The target was an SGNH hydrolase-type esterase domain-containing protein from Bacteroidota.

Target sequence: MLVRFREDVINLKPKAVVILAGTNDIAENTGSYDPDFTFGNITSMVKLAQANNIKVVLASVLPASAFRWRTSVQDVPNKIMQLNERLKNYAREQKLVYLDYHSALKNDQNGLSEDMAPDGVHPTPAAYKIMASLAQEALRKVLK

Starting minibinder: MKRVRFQVLDDDGDPEIELAFEVDDGVHVVFVTEDFVLVVRDESVELRLPNGKRRVYPFDEDGDLDITVGRAEAVQ

Predicted structure:
């Protein structure tokens, strides 16, 4: 993700970039989860975009109760919540627009809510509408 | 108004990675995720995959676009 950020974002010179990252790291798809390494990569992308006059929307990691393809990963709701708390604080400190999918879609156990994903994994059409509205609002804020 | 829904399907045909957004006309925006990049332009969305593959999907007449790709396609 960071390796291709120049080609996929910087060189395209978009008005804004929306950064959605962290799920694969927490799911250990590319190795053991290191929260500091993951957070550092995300903030490095933010800094690179800002240095090139690209507006940044930072998105939260979606809530999940577990990962079906990697059931050995434990404590998934808390790992997601902890990363999202760091991202939210970073966005506040850096005055970034924060796109908070997690708060909008989570249940009381910090997994994906039953109304949004009856199987706990796959969002419904209603969840997609919520996500679309949040993204639209975030983009309007950052482009003011 | 442009509306995009993007899904990556697992081996069972269920969505794993889902992204939905609405963008005002005339806005050039890039969505960067861990598995793909969506480059949003006036007439189309370009999907860029980790393996270097790129695909262009036009919006329909109402400004709507649904993109669905298989997991093998998205992560190879």
């Amino acid at each position: 993700m960071l390796v291709r950020f120049r080609e996929d974002v910087i060189n395209l010179k978009p008005k804004a970039v929306v950064i959605l990252a962290g799920t694969n790291d927490i799911a250990e798809n590319t190795g053991s989860y290191d929260p500091d390494f993951t957070f550092g990569n995300i903030t490095s992308m933010v800094k690179l975009a800002q240095a090139n006059n690209i507006k940044v929307v930072l998105a939260s990691v979606l809530p999940a109760s577990a990962f079906r393809w990697r059931t050995s990963v434990q404590d998934v709701p808390n790992k997601i919540m902890q990363l999202n708390e760091r991202l939210k604080n970073y966005a506040r400190e850096q005055k970034l627009v924060y796109l908070d999918y997690h708060s909008a879609l989570k249940n009381d156990q910090n997994g994906l809510s039953e109304d949004m994903a009856p199987d706990g994994v796959h969002p419904t059409p209603a969840a997609y509408k919520i996500m679309a509205s949040l993204a639209q609002e975030a983009l309007r804020k950052v482009l003011k | 108004m442009k509306r995009v829904r993007f899904q990556v399907l697992d081996d069972d045909g269920d969505p794993e990675i889902e992204l939905a957004f609405e963008v005002d006309d005339g806005v050039h925006v890039v969505f960067v995720t861990e598995d793909f990049v969506l480059v949003v332009r006036d007439e189309s969305v370009e999907l860029r995959l980790p393996n270097g593959k790129r695909r262009v999907y036009p919006f329909d007449e109402d400004g709507d676009l649904d993109i669905t790709v298989g997991r093998a396609e998205a992560v190879q």

All structures, and the effect of every change, were predicted by computer rather than measured.

## Mutant 1: V29P, V32I

Binder loop residue Val29 grazed target Pro14, Ala16 and Leu139. Val32, on the binder's third strand, touched target Met1 and Val17 and paired backbones with Val18 and Leu20. By the model's reckoning, this mutant bound more strongly, and it became the reference. Pro29 settled against target Leu139, while Ile32 kept the pairing and reached target Phe5, Val9 and Ile19. Better hydrophobic packing may explain the gain, though neither change was tested alone.

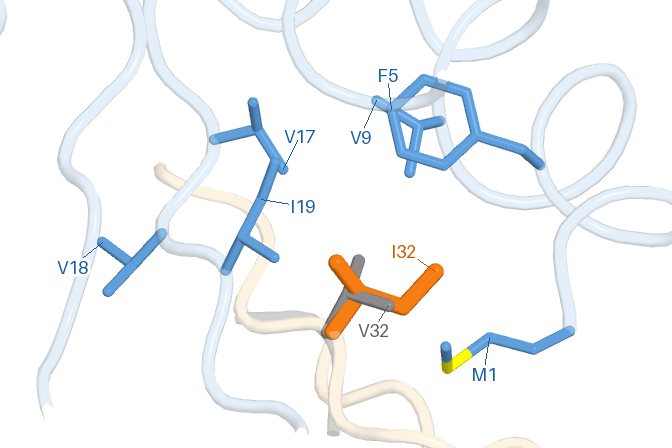
V32I, with the old side chain gray, the new one orange, and target residues including Phe5, Val9 and Ile19 blue. Only one of the repeated predictions is pictured each time, with dashes for its possible hydrogen bonds; the text goes by what most predictions agree on, which may be fewer bonds.

## Mutant 2: A20M, D35L

Binder Ala20, on the second strand, rested against target Tyr128 and Met131, and loop residue Asp35 hydrogen-bonded to target Arg4 and Asn24. Given both changes, the model expected greatly diminished binding. It could not place the binder reliably. Methionine may have crowded the target helix, and leucine lacks aspartate's polar group.

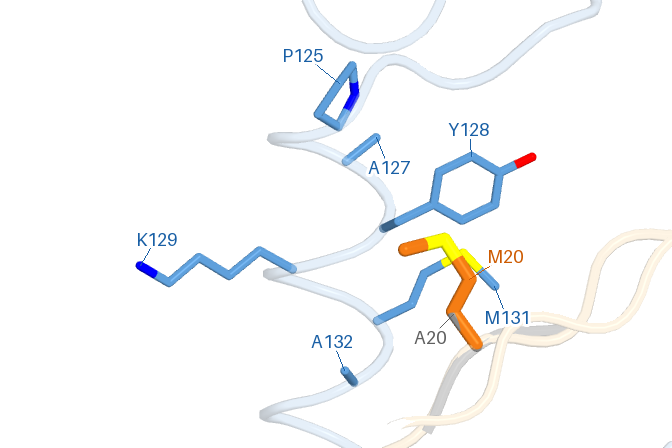
A20M, overlaid on the earlier design's pose, near target Tyr128, Met131 and Ala132.

## Mutant 3: L49F

Leu49, on the binder's fifth strand, hydrogen-bonded through its backbone to target Arg4. The mutant's predicted interaction kept roughly the strength of the reference, which was retained. The bond survived, presumably because it did not involve the side chain.

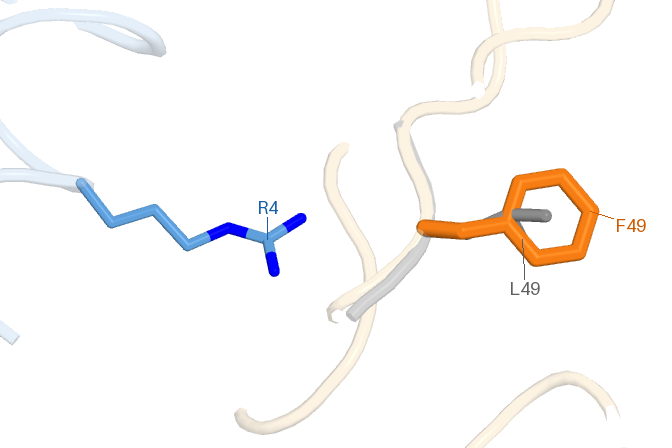
L49F beside target Arg4.

## Mutant 4: V30F

Val30, on the binder's third strand, touched target Pro14 and Val17 and paired backbones with Ala16 and Val18. The model judged V30F a far weaker binder. No dependable arrangement emerged, suggesting that the paired strands left no room for a ring.

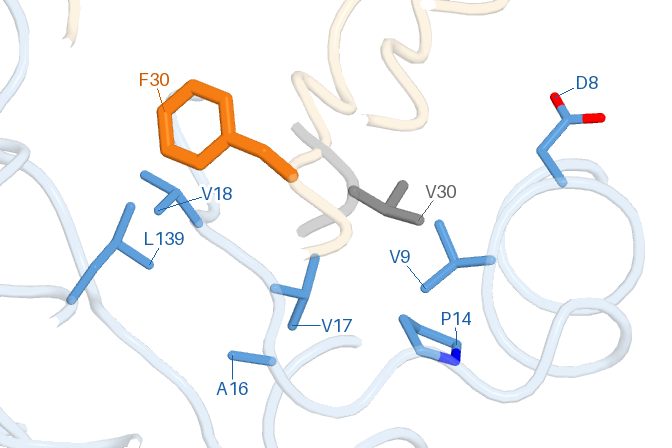
V30F among target Pro14, Ala16, Val17 and Val18.

## Mutant 5: R48M

Arg48, on the binder's fifth strand, formed a salt bridge with target Asp8, bonded to Glu7's backbone and leaned on Leu12. With R48M, expected binding fell sharply. The binder's placement became uncertain, probably because methionine can mimic arginine's greasy stem but not its charged tip.

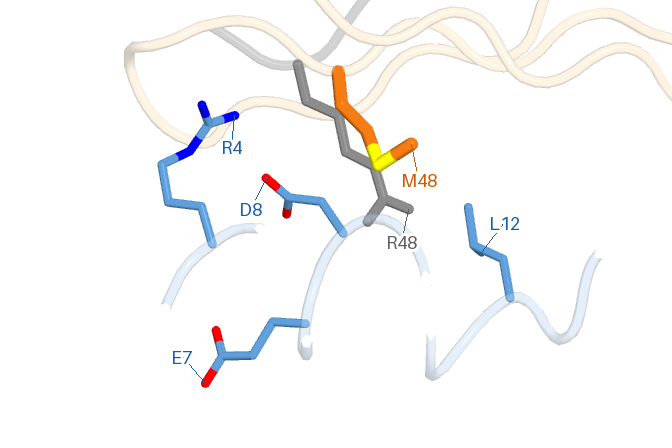
R48M near target Glu7, Asp8 and Leu12.

## Mutant 6: P15A, I17L, A20S

Binder loop residue Pro15 contacted target Val121 and His122. On the second strand, Ile17 brushed target Asn24, and Ala20 met target Tyr128 and Met131. The modelled interaction lost strength against the reference. Ala15 only grazed target Val121, and Ser20 bonded to target Tyr128's backbone but left Met131. Reduced nonpolar packing may have outweighed the new bond.

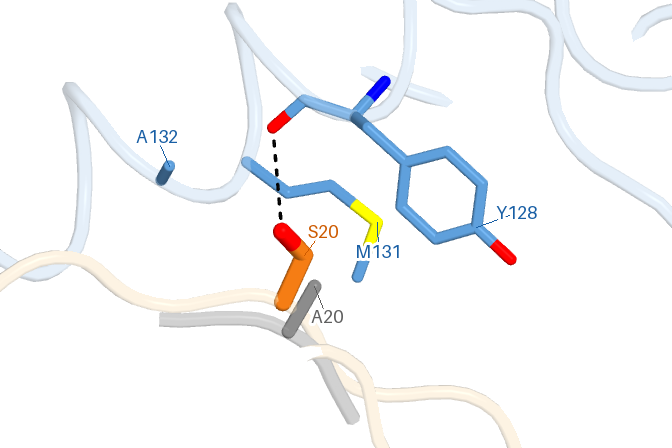
A20S beside target Tyr128, Met131 and Ala132.

## Mutant 7: H28F, F31Y, D35Y

In the binder's loops, His28 skimmed target Pro14, and Asp35 bonded to target Arg4 and Asn24. Third-strand Phe31 lay against target Val18 and Leu139. The model rated this mutant a much weaker binder. Tyr31 lost target Leu139, and Tyr35 touched target Asn24 without either hydrogen bond. Either loss could have mattered.

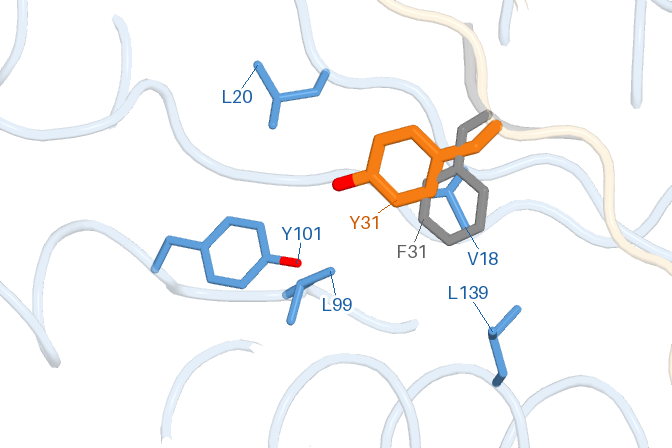
F31Y near target Val18, Tyr101 and Leu139.

## Mutant 8: E22V, F31M

Binder Glu22, on the second strand, touched target Ala132 and Gln136, sharing a backbone bond with Ala132. Binder Phe31 spanned target Val18 and Leu139. Given these changes, predicted binding was greatly reduced. The backbone bond and the Leu139 contact disappeared, suggesting a looser hold on that target helix.

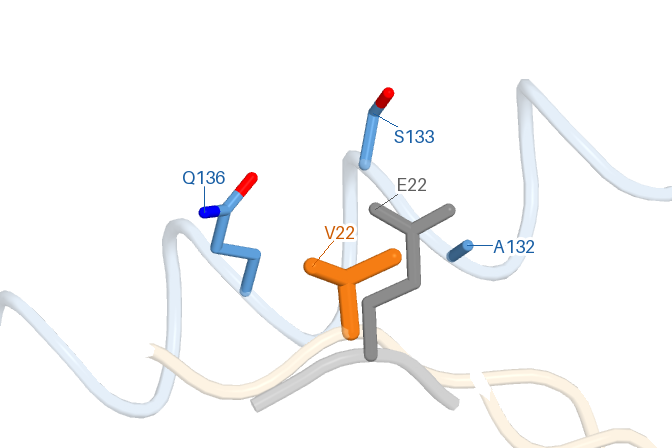
E22V beside target Ala132, Ser133 and Gln136.

## Mutant 9: V23S

Val23, on the binder's second strand, only just reached target Leu139. The predicted interaction lost much of its strength. Ser23 made no lasting target contact, and binder Arg48 lost its bond to target Glu7. These small differences do not explain so large a drop.

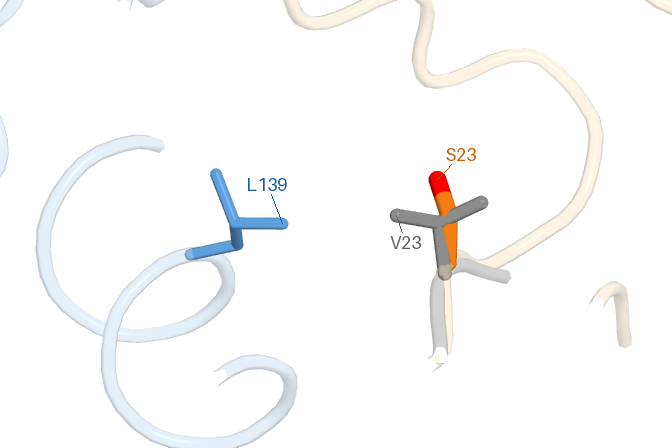
V23S near target Leu139.

## Mutant 10: D24W

Binder loop residue Asp24 hydrogen-bonded to target Gln136 and formed a salt bridge with Arg140. By the model's estimate, D24W bound far more weakly. Tryptophan spread across target Gln136, Leu139, Arg140 and Leu143, but broader contact apparently could not replace the polar pairing.

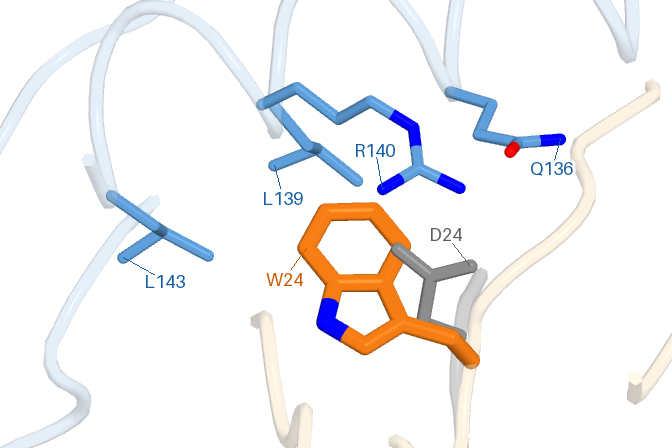
D24W with target Gln136, Leu139, Arg140 and Leu143.

## Mutant 11: R5A, D10F, P15H

Arg5, on the binder's first strand, touched target Tyr128. In the following loop, Asp10 met target Trp69, and Pro15 met target Val121 and His122. Expected binding was essentially unaltered, and the reference stayed. Ala5 still reached target Tyr128 and His15 kept target Val121, while Phe10 found no steady partner. These positions seemed fairly tolerant.

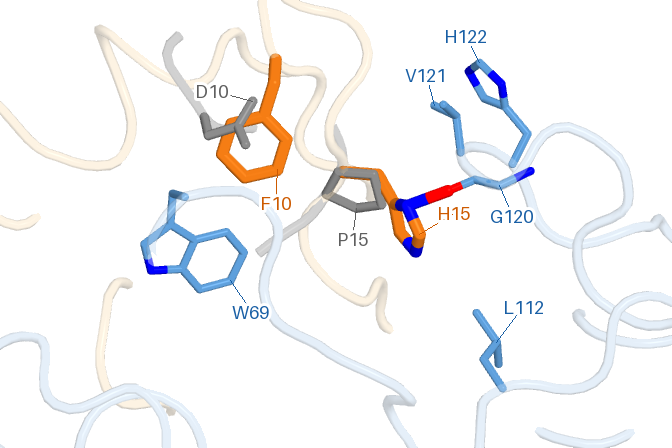
P15H and D10F with target Trp69, Val121 and His122.

## Mutant 12: E34R

Binder loop residue Glu34 hydrogen-bonded to the backbone of target Gly22 and Asn24, close to the similarly charged Asp25. The mutant's computed interaction weakened. Arg34 merely touched target Asn24. A carboxylate can accept bonds from backbone amides, which probably mattered more than relieving charge repulsion.

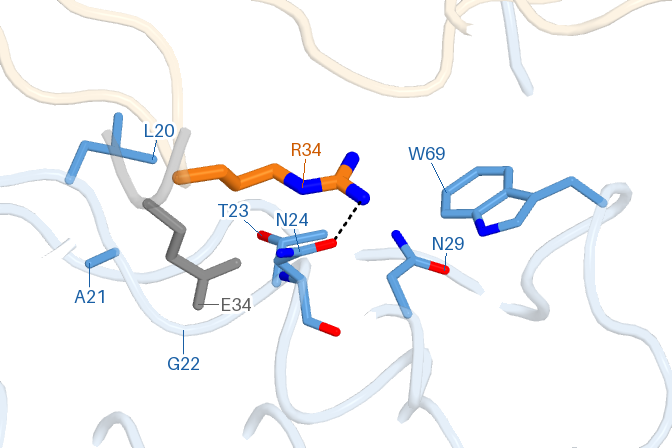
E34R near target Gly22, Thr23 and Asn24.

## Mutant 13: A20M, E34V

Binder Ala20 sat against target Tyr128 and Met131, while binder Glu34 engaged the target loop around Gly22. The model considered this mutant a far weaker binder. It found no convincing placement. Both mutants containing A20M fared this way, hinting at crowding, but valine also removed the carboxylate at position 34.

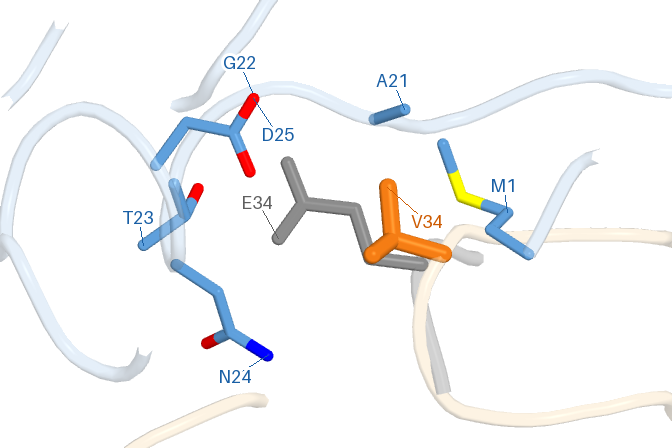
E34V, overlaid on the earlier design's pose, near target Gly22, Asn24 and Asp25.

## Mutant 14: D14H, I17F

Binder loop residue Asp14 formed a salt bridge with target Arg68, and second-strand Ile17 brushed target Asn24. Given both changes, the model expected about the same binding, so neither was kept. His14 hydrogen-bonded to target Arg68, and binder Asp10 took over the salt bridge, possibly compensating. Phe17 had no stable target contact.

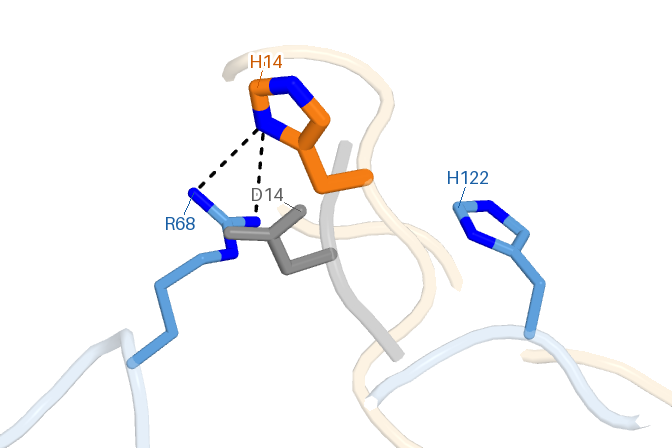
D14H with target Arg68 and His122.

## Mutant 15: L49V

Binder Leu49 met target Arg4 through its backbone alone. The interaction predicted for L49V lost strength. That bond remained, but those from binder Asp35 to target Arg4 and binder Arg48 to target Glu7 vanished. Since phenylalanine was tolerated, the smaller, beta-branched valine may have supported the binder's sheet less well.

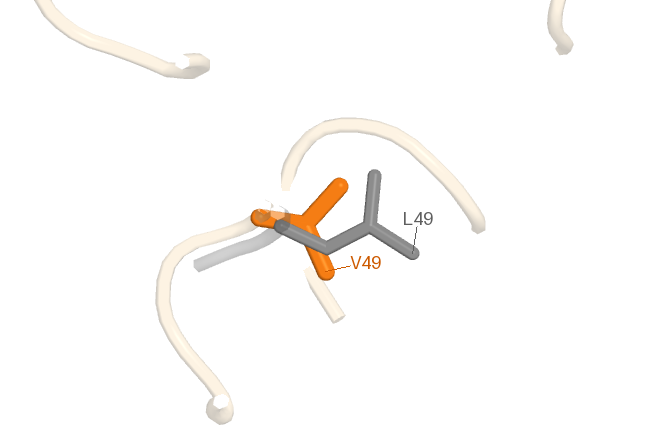
L49V, with no target residue close enough to draw.

## Mutant 16: L19S

Leu19, on the binder's second strand, rested on target Tyr101. By the model's reckoning, L19S bound more strongly, and it became the reference. Ser19 only grazed target Met131, but binder Ile32, Glu34 and Val37 gained contacts with target Val17, Thr23 and Met1, respectively. A smaller side chain may have let the sheet settle better.

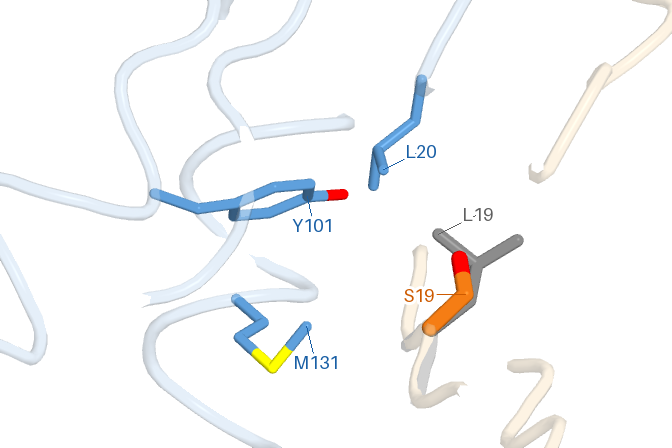
L19S near target Leu20, Tyr101 and Met131.

## Mutant 17: E22H, R54M

Binder Glu22 lay against target Ala132 and Gln136, and sixth-strand Arg54 formed a salt bridge with target Glu7. With these changes, expected binding dropped steeply. No reliable complex emerged. Losing the charge pair or introducing a ring beside the helix could have been responsible.

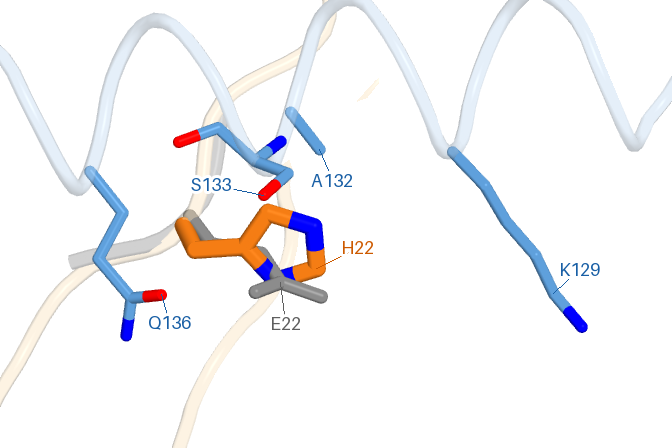
E22H, overlaid on the earlier design's pose, near target Ala132 and Gln136.

## Mutant 18: D14N, E18F, E22D

Binder Asp14 paired with target Arg68. On the second strand, Glu18 touched target Leu62 and Pro123 and hydrogen-bonded to Tyr128, while Glu22 met target Ala132 and Gln136. The predicted interaction gained strength, making this mutant the reference. Phe18 nestled among target Leu62, Leu112, Pro123, Tyr128 and Met131, Asn14 moved to target Val121, and Asp22 preserved its predecessor's contacts. The ring plausibly suited this hydrophobic pocket, though its effect was not isolated.

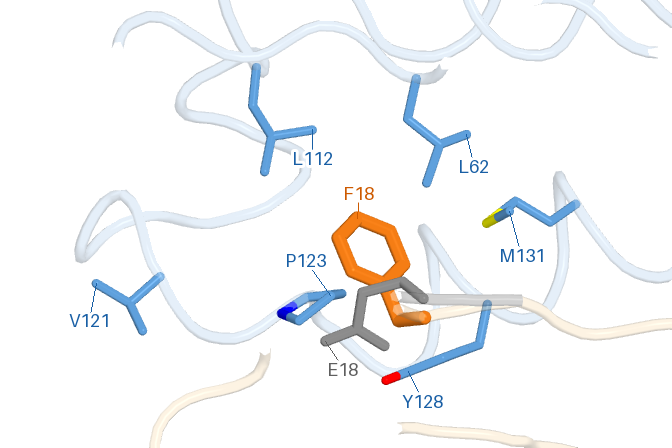
E18F among target Leu62, Leu112, Pro123, Tyr128 and Met131.

## What the predictions favor

The best design carried D14N, E18F, L19S, E22D, V29P and V32I, and was predicted to bind far better than the start.

Final sequence: MKRVRFQVLDDDGNPEIFSAFDVDDGVHPVFITEDFVLVVRDESVELRLPNGKRRVYPFDEDGDLDITVGRAEAVQ

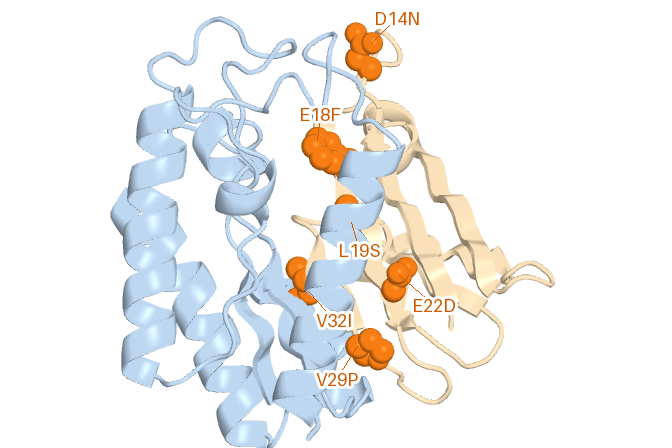
The final complex, with the target pale blue, the binder pale orange and the changed side chains as orange spheres.

The predictions favor a binder whose residues 30 to 32 pair with the target strand from Ala16 to Leu20, using compact valine at 30, phenylalanine at 31 and isoleucine at 32. On the binder's second strand, they favor an aromatic ring at 18, small residues at 19 and 20, an acidic residue at 22 and valine at 23. Of these, only positions 19, 23 and 30 were tested singly.

Around that core, they favor charged binder anchors: Asp24 for target Arg140, Glu34 for the target backbone from Gly22 to Asn24, and Arg48 for target Asp8. Binder Asp35 and Arg54 also appear worth keeping, whereas positions 5, 10, 14 and 17 seem more permissive. The predictions discourage bulk at binder position 30 and probably 20, serine at 23, valine at 49, and trading a polar anchor for more hydrophobic contact.